The target is aspartyl-tRNA synthetase from Nautiliaceae, possibly just one domain of it. Its site is a patch of strands and loops that includes the end of the chain, and the binder is an antibody Fv.

Target sequence: MNKLPLINLKKNDVFKIVDFDDSCKNLKQRLIDLGIAKNQMGQVINKSLFGPIEIDIDGRKIAIGRGMAKKIFVKKFECPLF

Starting design: VH: QVQLVQSGAEVKKPGASVKVSCKASGYTPRFSTANWVRQAPRQGLEWMGMIYIVSGDTRYAQKFKDRVTMTRDTSTSTVYMELSSLRSEDTAVYYCARYDIDLNTEKWLAYWGQGTLVTVSS VL: DIVMTQTPLSLSVTPGQPASISCRSSESLLHSNGLNLLYWYLHKPGQPPQLLIYLASNRYSGVPDRFSGSGSGTDFTLKISRVEAEDVGVYYCMQSLKIPHTFGGGTKVEIK

Modelled complex:
């Protein structure tokens, strides 16, 4: 199973959330408060060289700080059809 | 089950614009691209451009870049292609195609609209 | 633009016999990730195009196994092992390596 940190994705990448860094219990609660949970599908809306990563989760735009994005693990889905 | 339904046939005069819609039904696709492909009478298929549904990013064939605009309305699951400064050679059937991921199987699926005939005549 | 050249322009095939369609690109379609970004479509009048083969050799969901794609780089082939009546139409190859995505000129397949 190829998983990678959310921080490593590029604009327009489609992903599914598969795990969180277990060492950070308070981080998990903050992610739940943002409506971020395992098995959700999302897409990177914007990623500049610096600053937060904007994602779409369930039709909501959420800005994720880069420190947090390193602790969210995802599976990337590249479309092979175009 | 997803269906792509395009707006109806149109007759336009040279110099006018046309806006073709393409609505997904059966569920709301979220993480897809939409492509526009046309076929002029007695000719092959021609790719015009694409739009990333969520971000709104577009990529256009250079041939159409000054005349085409692709947009989307995520609240209605609809994408649009507008072609301006129409000429007789723009007479064609215009197709939308979308590629969505099925969350259950994690497979990418291809959906095509039924096509929209645009006739440009004086 | 990448030019896609198909041969032949048309085929007339006895039912149950094989058919072979060639597609040649003006540039290699091999992406740096090791995949050939080459696709085959069947287009019947009055219907939208339907995807048959993606990434040169993979059959799309629901496509019968009598269809197969092969090739790499600049030379690609679509084979139909036993042509059936529902296989009649115009076949197109298409590349997605560079914008604009471009189609071949098409190959019309008929039953004689």
């Amino acid at each position: 199973m190829n998983k990678l940190p959310l921080i490593n994705l590029k604009k327009n990448d489609v992903f599914k959330i598969v795990d969180f860094d277990d060492s950070c219990k308070n981080l998990k609660q903050r992610l739940i408060d943002l409506g971020i949970a395992k098995n959700q599908m999302g897409q990177v809306i914007n990623k500049s060289l610096f600053g937060p990563i904007e994602i779409d989760i369930d039709g909501r735009k959420i800005a994720i700080g880069r420190g947090m994005a390193k602790k969210i693990f995802v599976k990337k889905f590249e479309c092979p059809l175009f | 089950q997803v269906q792509l339904v395009q707006s109806g046939a149109e007759v336009k005069k040279p110099g006018a614009s046309v806006k073709v819609s393409c609505k997904a039904s059966g569920y709301t696709p979220r993480f897809s691209t939409a492509n526009w492909v046309r076929q002029a009478p007695r000719q092959g298929l021609e790719w015009m451009g694409m739009i990333y549904i969520v971000s709104g990013d577009t990529r256009y064939a250079q041939k159409f870049k000054d005349r085409v605009t692709m947009t989307r309305d995520t609240s209605t699951s609809t994408v649009y292609m507008e072609l301006s400064s129409l000429r007789s050679e723009d007479t064609a059937v215009y197709y939308c195609a979308r590629y969505d991921i099925d969350l259950n199987t994690e497979k990418w699926l291809a959906y095509w609209g039924q096509g929209t005939l645009v006739t440009v005549s004086s | 633009d990448i030019v896609m050249t198909q041969t032949p322009l048309s085929l007339s095939v006895t039912p149950g016999q094989p058919a072979s369609i060639s597609c040649r690109s003006s540039e290699s379609l091999l992406h740096s990730n090791g995949l050939n970004l080459l696709y085959w479509y069947l287009h019947k009048p009055g219907q939208p195009p339907q995807l048959l083969i993606y990434l040169a050799s993979n059959r799309y969901s629901g496509v019968p196994d009598r269809f197969s794609g092969s090739g790499s780089g600049t030379d690609f082939t679509l084979k139909i092992s036993r042509v059936e009546a529902e296989d009649v139409g115009v076949y197109y190859c298409m590349q997605s390596l560079k914008i604009p995505h471009t189609f071949g000129g098409g190959t019309k397949v008929e039953i004689k």

Numbering runs sequentially along each chain, not by an antibody scheme. The target site offers nonpolar V14, M41 and F77, a tail ending in P80, L81 and F82, and polar residues such as K11, N12, K16, D56, D58 and K75. All structures and outcomes here are computed predictions, not experimental findings. Each mutant is compared with the template, the best design so far.

Do heavy-chain L103Y and W108V damage binding to the target?

Result: They do; predicted binding suffers badly, and the template stays. Heavy-chain L103 rests on target M41, while W108 spans target V14 and F77 through L81 and hydrogen-bonds to the E78 backbone. Valine probably cannot cover that surface, but the mutant cannot be placed reliably, and neither substitution is isolated.

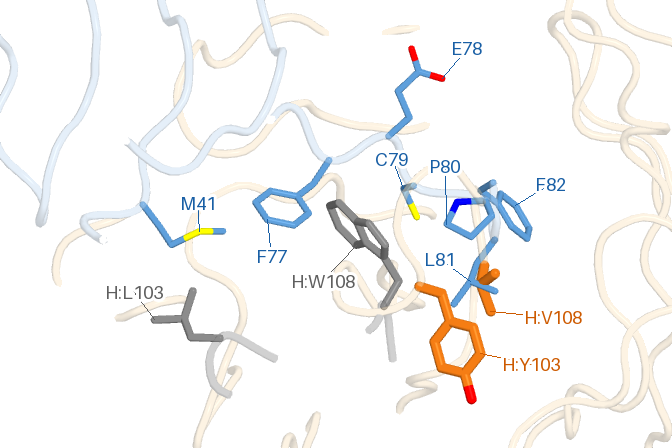
Heavy-chain W108V and L103Y are laid onto the template's pose beside target M41 and F77 through F82, with old side chains gray, new ones orange and target residues blue. The close-ups each come from a single predicted structure, whose polar contacts are dashed; some don't hold up in repeat predictions, and the text doesn't count them.

Do heavy-chain F31I and Y52E undermine what the template does well?

Result: Yes, modelled binding weakens, and both are dropped. Heavy-chain F31 lies against target V14, M41, G42 and Q43, whereas isoleucine reaches only V14. Heavy-chain E52 meets target N12 as the tyrosine does, so losing the broad ring at 31 is the likelier cause.

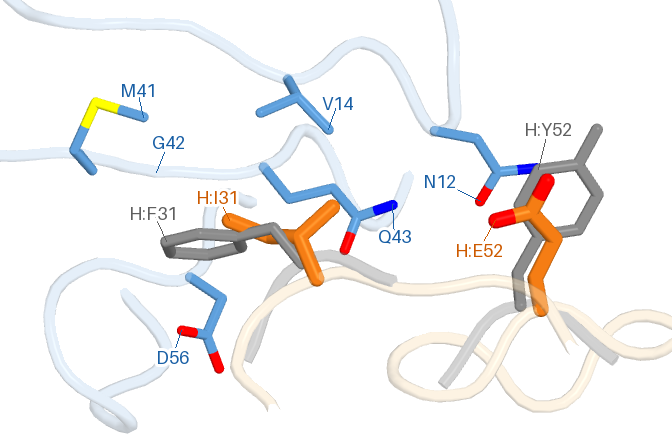
Heavy-chain F31I and Y52E appear with target N12, V14, M41, G42 and Q43.

Would heavy-chain E106G and W108F be worth keeping?

Result: No, predicted binding declines sharply. Glycine gives up heavy-chain E106's salt bridges to target K16 and K75 and its contact with F77. Heavy-chain F108 holds only target C79 and L81, and light-chain Y54 leaves the tail. Losing charge pairing and packing together probably loosens the interface.

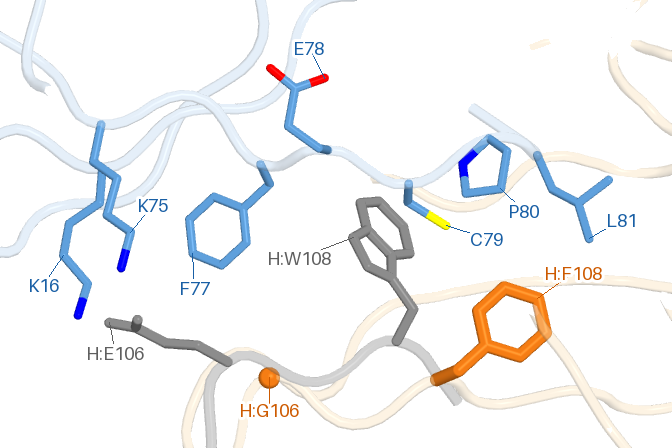
Heavy-chain W108F and E106G appear with target K16, K75 and F77 through L81.

How would you describe the impact of heavy-chain I101F and L103P on binding?

Result: Positive, by prediction, and this mutant becomes the template. Heavy-chain F101 meets target M41 and F77 as isoleucine does, while P103 only grazes M41. A larger ring may fit better against methionine and phenylalanine, but the contacts do not clearly explain the gain, and proline may contribute by stiffening the loop.

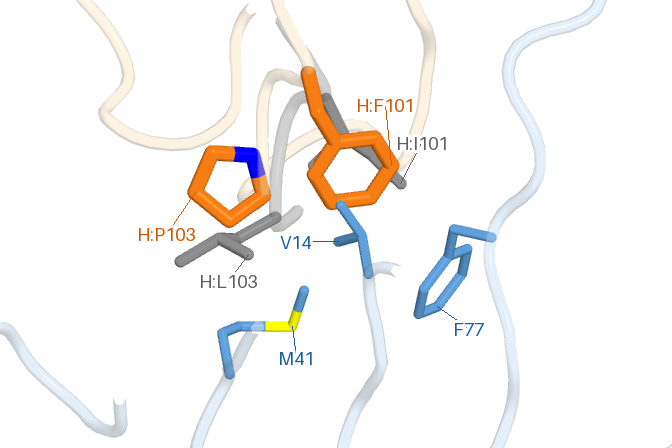
Heavy-chain I101F and L103P are shown beside target V14, M41 and F77.

Is binding damaged by heavy-chain D57T and E106A?

Result: It is; computed binding suffers, and neither is kept. Heavy-chain D57 pairs with target K11 and hydrogen-bonds to N12, while heavy-chain E106 pairs with target K16 and K75. The neutral replacements scarcely reach the target, suggesting that its lysines favor acidic partners.

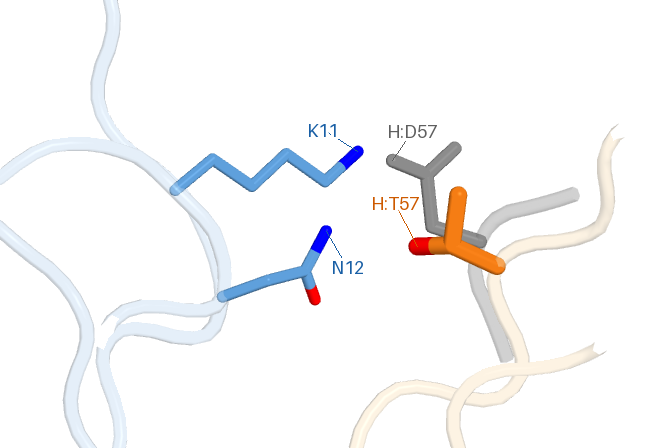
Heavy-chain D57T is shown beside target K11 and N12.

Do heavy-chain N35L and L109K undermine the template's strengths?

Result: No, they are predicted to build on them, and both join the template. Heavy-chain position 35 has no lasting target contact in either form, and 109 only brushes target L81. Elsewhere, heavy-chain V54 picks up target Q43 and heavy-chain Y99 picks up target C79, so the benefit may be indirect, through repositioned loops.

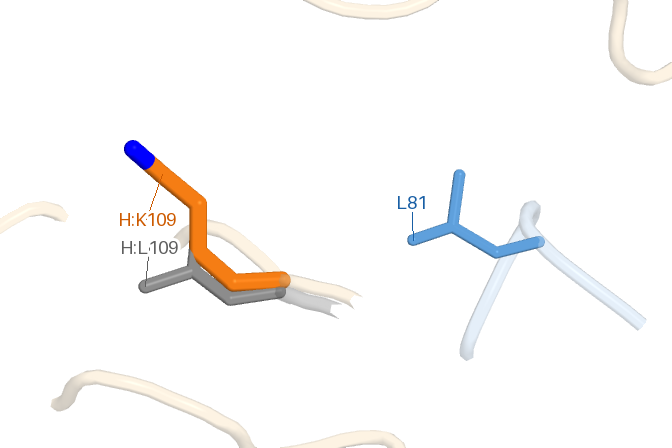
Heavy-chain L109K appears next to target L81.

If heavy-chain F31Y were adopted, would it be worth keeping?

Result: Yes, predicted binding improves, and it enters the template. The ring still covers target V14, M41, G42 and Q43, and the residue now hydrogen-bonds to target D56 and the backbone of D56 and D58. The added hydroxyl apparently finds polar partners without sacrificing ring packing, although heavy-chain V54 loses target Q43.

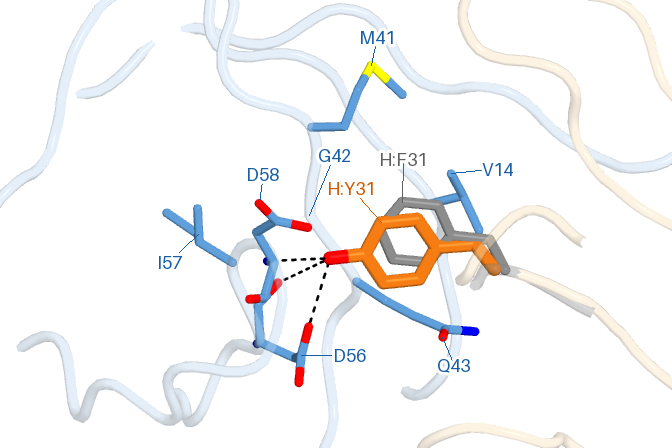
Heavy-chain F31Y appears among target V14, M41 through Q43 and D56 through D58.

What is the impact of heavy-chain Y31F and W108F on binding?

Result: Strongly negative, by prediction, so the template stands. Reverting heavy-chain 31 removes its hydrogen bonds to target D56 and D58. Phenylalanine at heavy-chain 108 loses target V14 and L81, along with the hydrogen bonds to the F77 and E78 backbone. Both losses plausibly count.

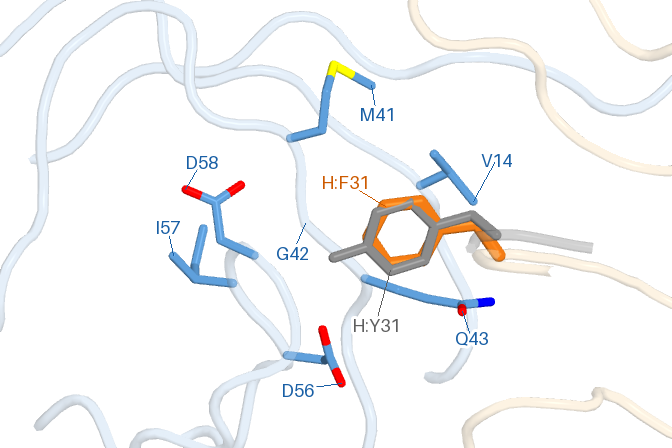
Heavy-chain Y31F appears among target V14, M41 through Q43 and D56 through D58.

Does heavy-chain W108F alone damage binding?

Result: It does; modelled binding suffers, and tryptophan stays. Phenylalanine lies along target F77 through L81 but misses V14 and makes no backbone hydrogen bonds. Tryptophan's larger ring and NH donor likely explain its advantage. The drop is milder than in the previous mutant, consistent with heavy-chain Y31 helping.

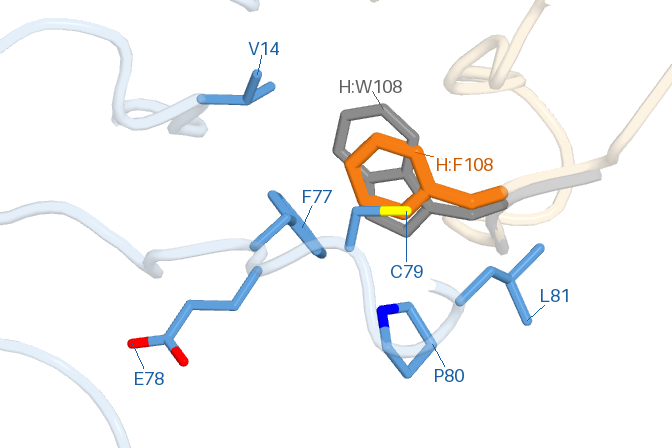
Heavy-chain W108F is shown with target V14 and F77 through L81.

Does light-chain Y54R undermine the template's hold on the target?

Result: Yes, that hold is predicted to weaken, and the substitution is dropped. This framework tyrosine sits against target P80 and L81, whereas arginine only skims P80. Heavy-chain W108 and light-chain Y60 also lose target L81. A flexible, charged side chain seems a poor wall for this nonpolar pocket.

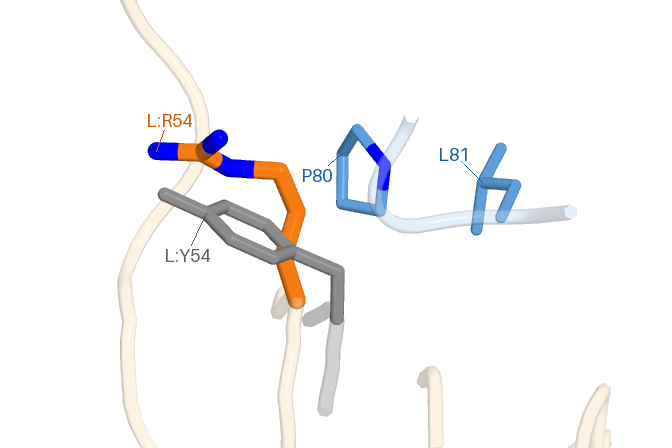
Light-chain Y54R is shown beside target P80 and L81.

Would heavy-chain D57F and F101Y be worth keeping?

Result: No, computed binding declines steeply. Heavy-chain F57 still touches target K11 but loses the salt bridge and the hydrogen bond to N12. Heavy-chain Y101 keeps target M41 and F77 but loses V14, and heavy-chain E106 parts from target K75 and F77. Either substitution could be responsible.

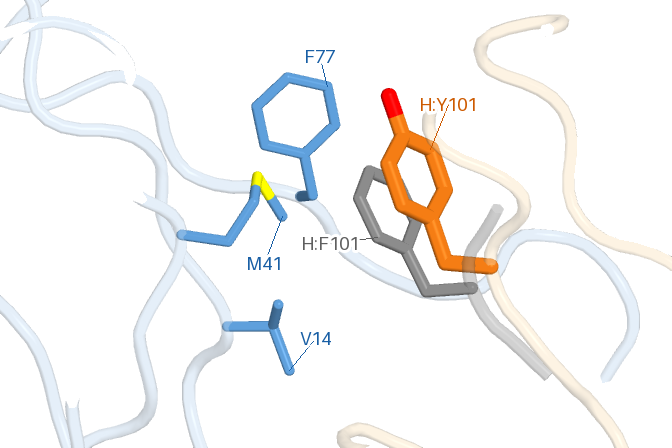
Heavy-chain F101Y appears with target V14, M41 and F77.

How would you describe the impact of heavy-chain T33V?

Result: Negligible, by prediction, so the template is unchanged. Threonine and valine have similar shapes, and each rests against target F82, suggesting that the hydroxyl adds little here.

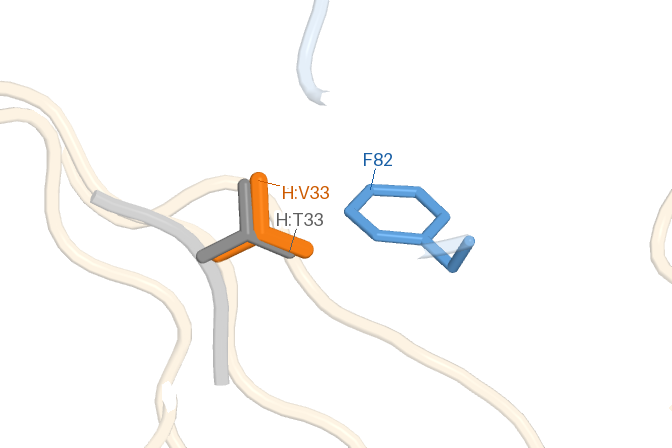
Heavy-chain T33V appears next to target F82.

Do heavy-chain D57E and F101Y damage binding?

Result: They do; predicted binding suffers greatly, and both are dropped. Heavy-chain E57 preserves aspartate's interactions with target K11 and N12. As in the earlier F101Y mutant, heavy-chain 101 and W108 lose target V14, and heavy-chain E106 loses target K75 and F77. The repetition suggests that a hydroxyl disturbs this nonpolar patch, though F101Y is never tested alone.

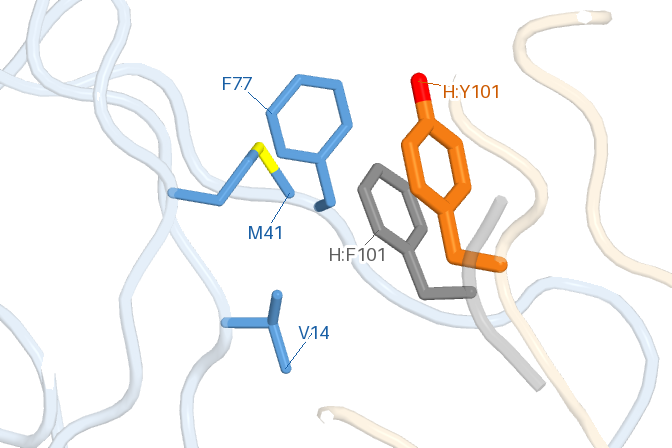
Heavy-chain F101Y is shown beside target V14, M41 and F77.

Do heavy-chain R30H and T33E undermine what the template does well?

Result: Yes, severely by prediction, and the template stays. Histidine trades heavy-chain R30's salt bridge to target D56 for a hydrogen bond and loses D58. Heavy-chain E33 still meets target F82, but sets a charge against a nonpolar ring. Either change could be costly.

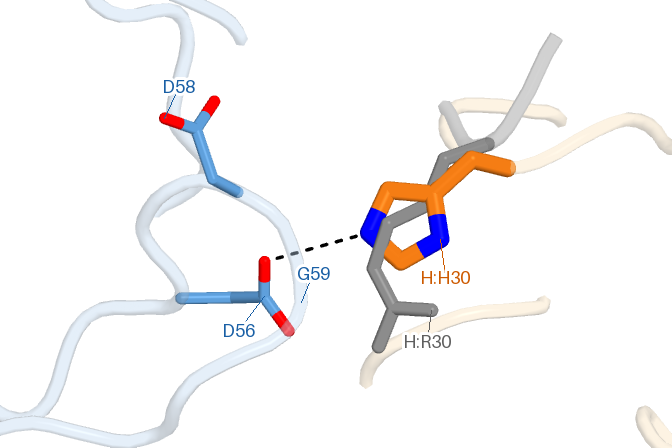
Heavy-chain R30H appears with target D56, D58 and G59.

If heavy-chain R59P were adopted, would it be worth keeping?

Result: Not especially; modelled binding barely changes, and it is not carried forward. Arginine only grazes target N12 and proline makes no lasting contact, so there seems little to lose.

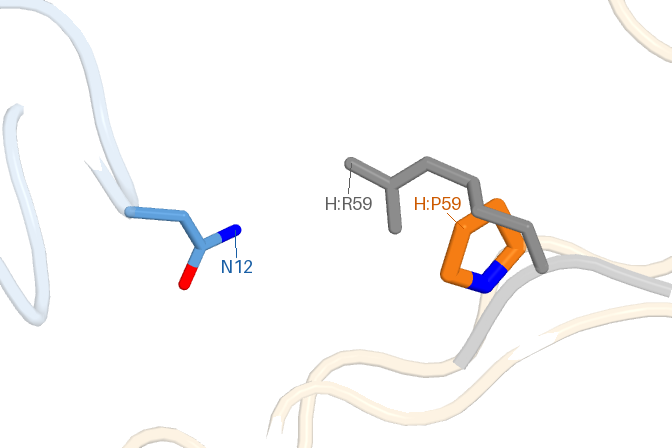
Heavy-chain R59P is shown with target N12.

What is the impact of light-chain Y39F on binding?

Result: Negligible, as computed, and the template keeps tyrosine. Phenylalanine loses the hydrogen bond to the target P80 backbone but stays against L81 and F82. Here the ring appears to matter more than the hydroxyl.

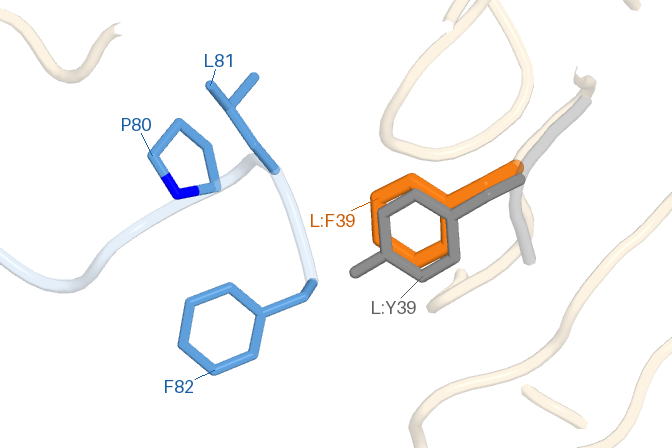
Light-chain Y39F appears with target P80, L81 and F82.

Is binding damaged by heavy-chain S55N and light-chain Y54T?

Result: It is; predicted binding suffers heavily, and neither is kept. Heavy-chain N55 retains the hydrogen bond to target N12 and exchanges packing against I45 for a bond to its backbone. Light-chain T54 reaches target P80 but not L81. That loss echoes light-chain Y54R and may matter again, though the asparagine could share the blame.

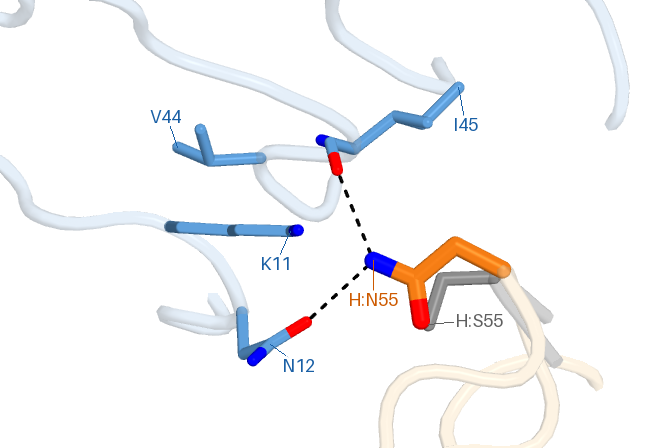
Heavy-chain S55N is shown with target K11, N12, V44 and I45.

Do heavy-chain R30L and Y99L undermine the template's strengths?

Result: Yes, modelled binding weakens, and both are dropped. Heavy-chain L30 touches target D58 but cannot form the salt bridge to D56. Heavy-chain L99 keeps target C79 and F82 but loses L81, while heavy-chain T33 and M50 lose target F82 and heavy-chain L35 gains it. Lost charge pairing and rearranged tail packing may both contribute.

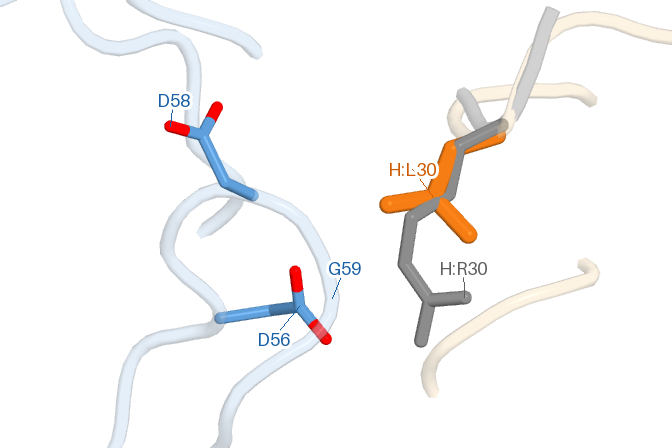
Heavy-chain R30L appears with target D56, D58 and G59.

The best design overall carries heavy-chain F31Y, N35L, I101F, L103P and L109K, and is predicted to bind far better than the start, with a confidently modelled interface.

Final design: VH: QVQLVQSGAEVKKPGASVKVSCKASGYTPRYSTALWVRQAPRQGLEWMGMIYIVSGDTRYAQKFKDRVTMTRDTSTSTVYMELSSLRSEDTAVYYCARYDFDPNTEKWKAYWGQGTLVTVSS VL: DIVMTQTPLSLSVTPGQPASISCRSSESLLHSNGLNLLYWYLHKPGQPPQLLIYLASNRYSGVPDRFSGSGSGTDFTLKISRVEAEDVGVYYCMQSLKIPHTFGGGTKVEIK

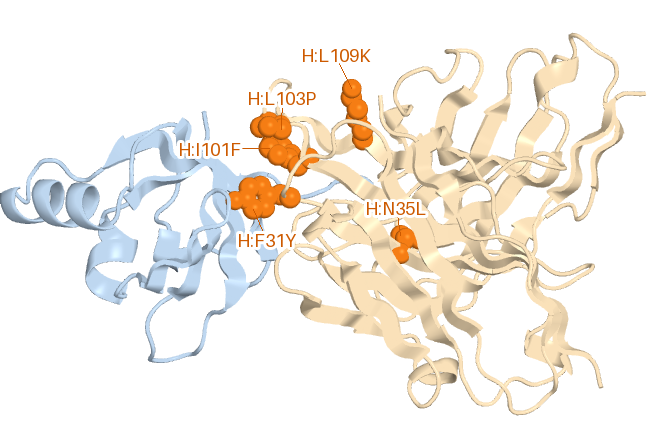
The whole final complex shows the target in pale blue and the binder in pale orange, with side chains that differ from the start as orange spheres.

Against this target, the predictions favor aromatic packing supported by complementary charges. Heavy-chain 108 does best as tryptophan, spanning target V14 and F77 through L81 while bonding to the backbone. Heavy-chain 31 favors tyrosine, whose ring covers target M41 through Q43 and whose hydroxyl can reach D56 and D58. Phenylalanine at heavy-chain 101 appears to suit target V14, M41 and F77. The target's tail favors surrounding rings, most clearly light-chain Y54 and probably heavy-chain Y99. On the evidence of paired substitutions, the predictions also favor acids at heavy-chain 57 and 106 facing the target's lysines, and arginine at heavy-chain 30 facing target D56.

Heavy-chain T33V and R59P and light-chain Y39F are each predicted to be tolerated. The changes to avoid, by the same predictions, are shrinking the main rings, removing the charge pairs, putting charge against the target's nonpolar tail and, probably, adding a hydroxyl at heavy-chain 101.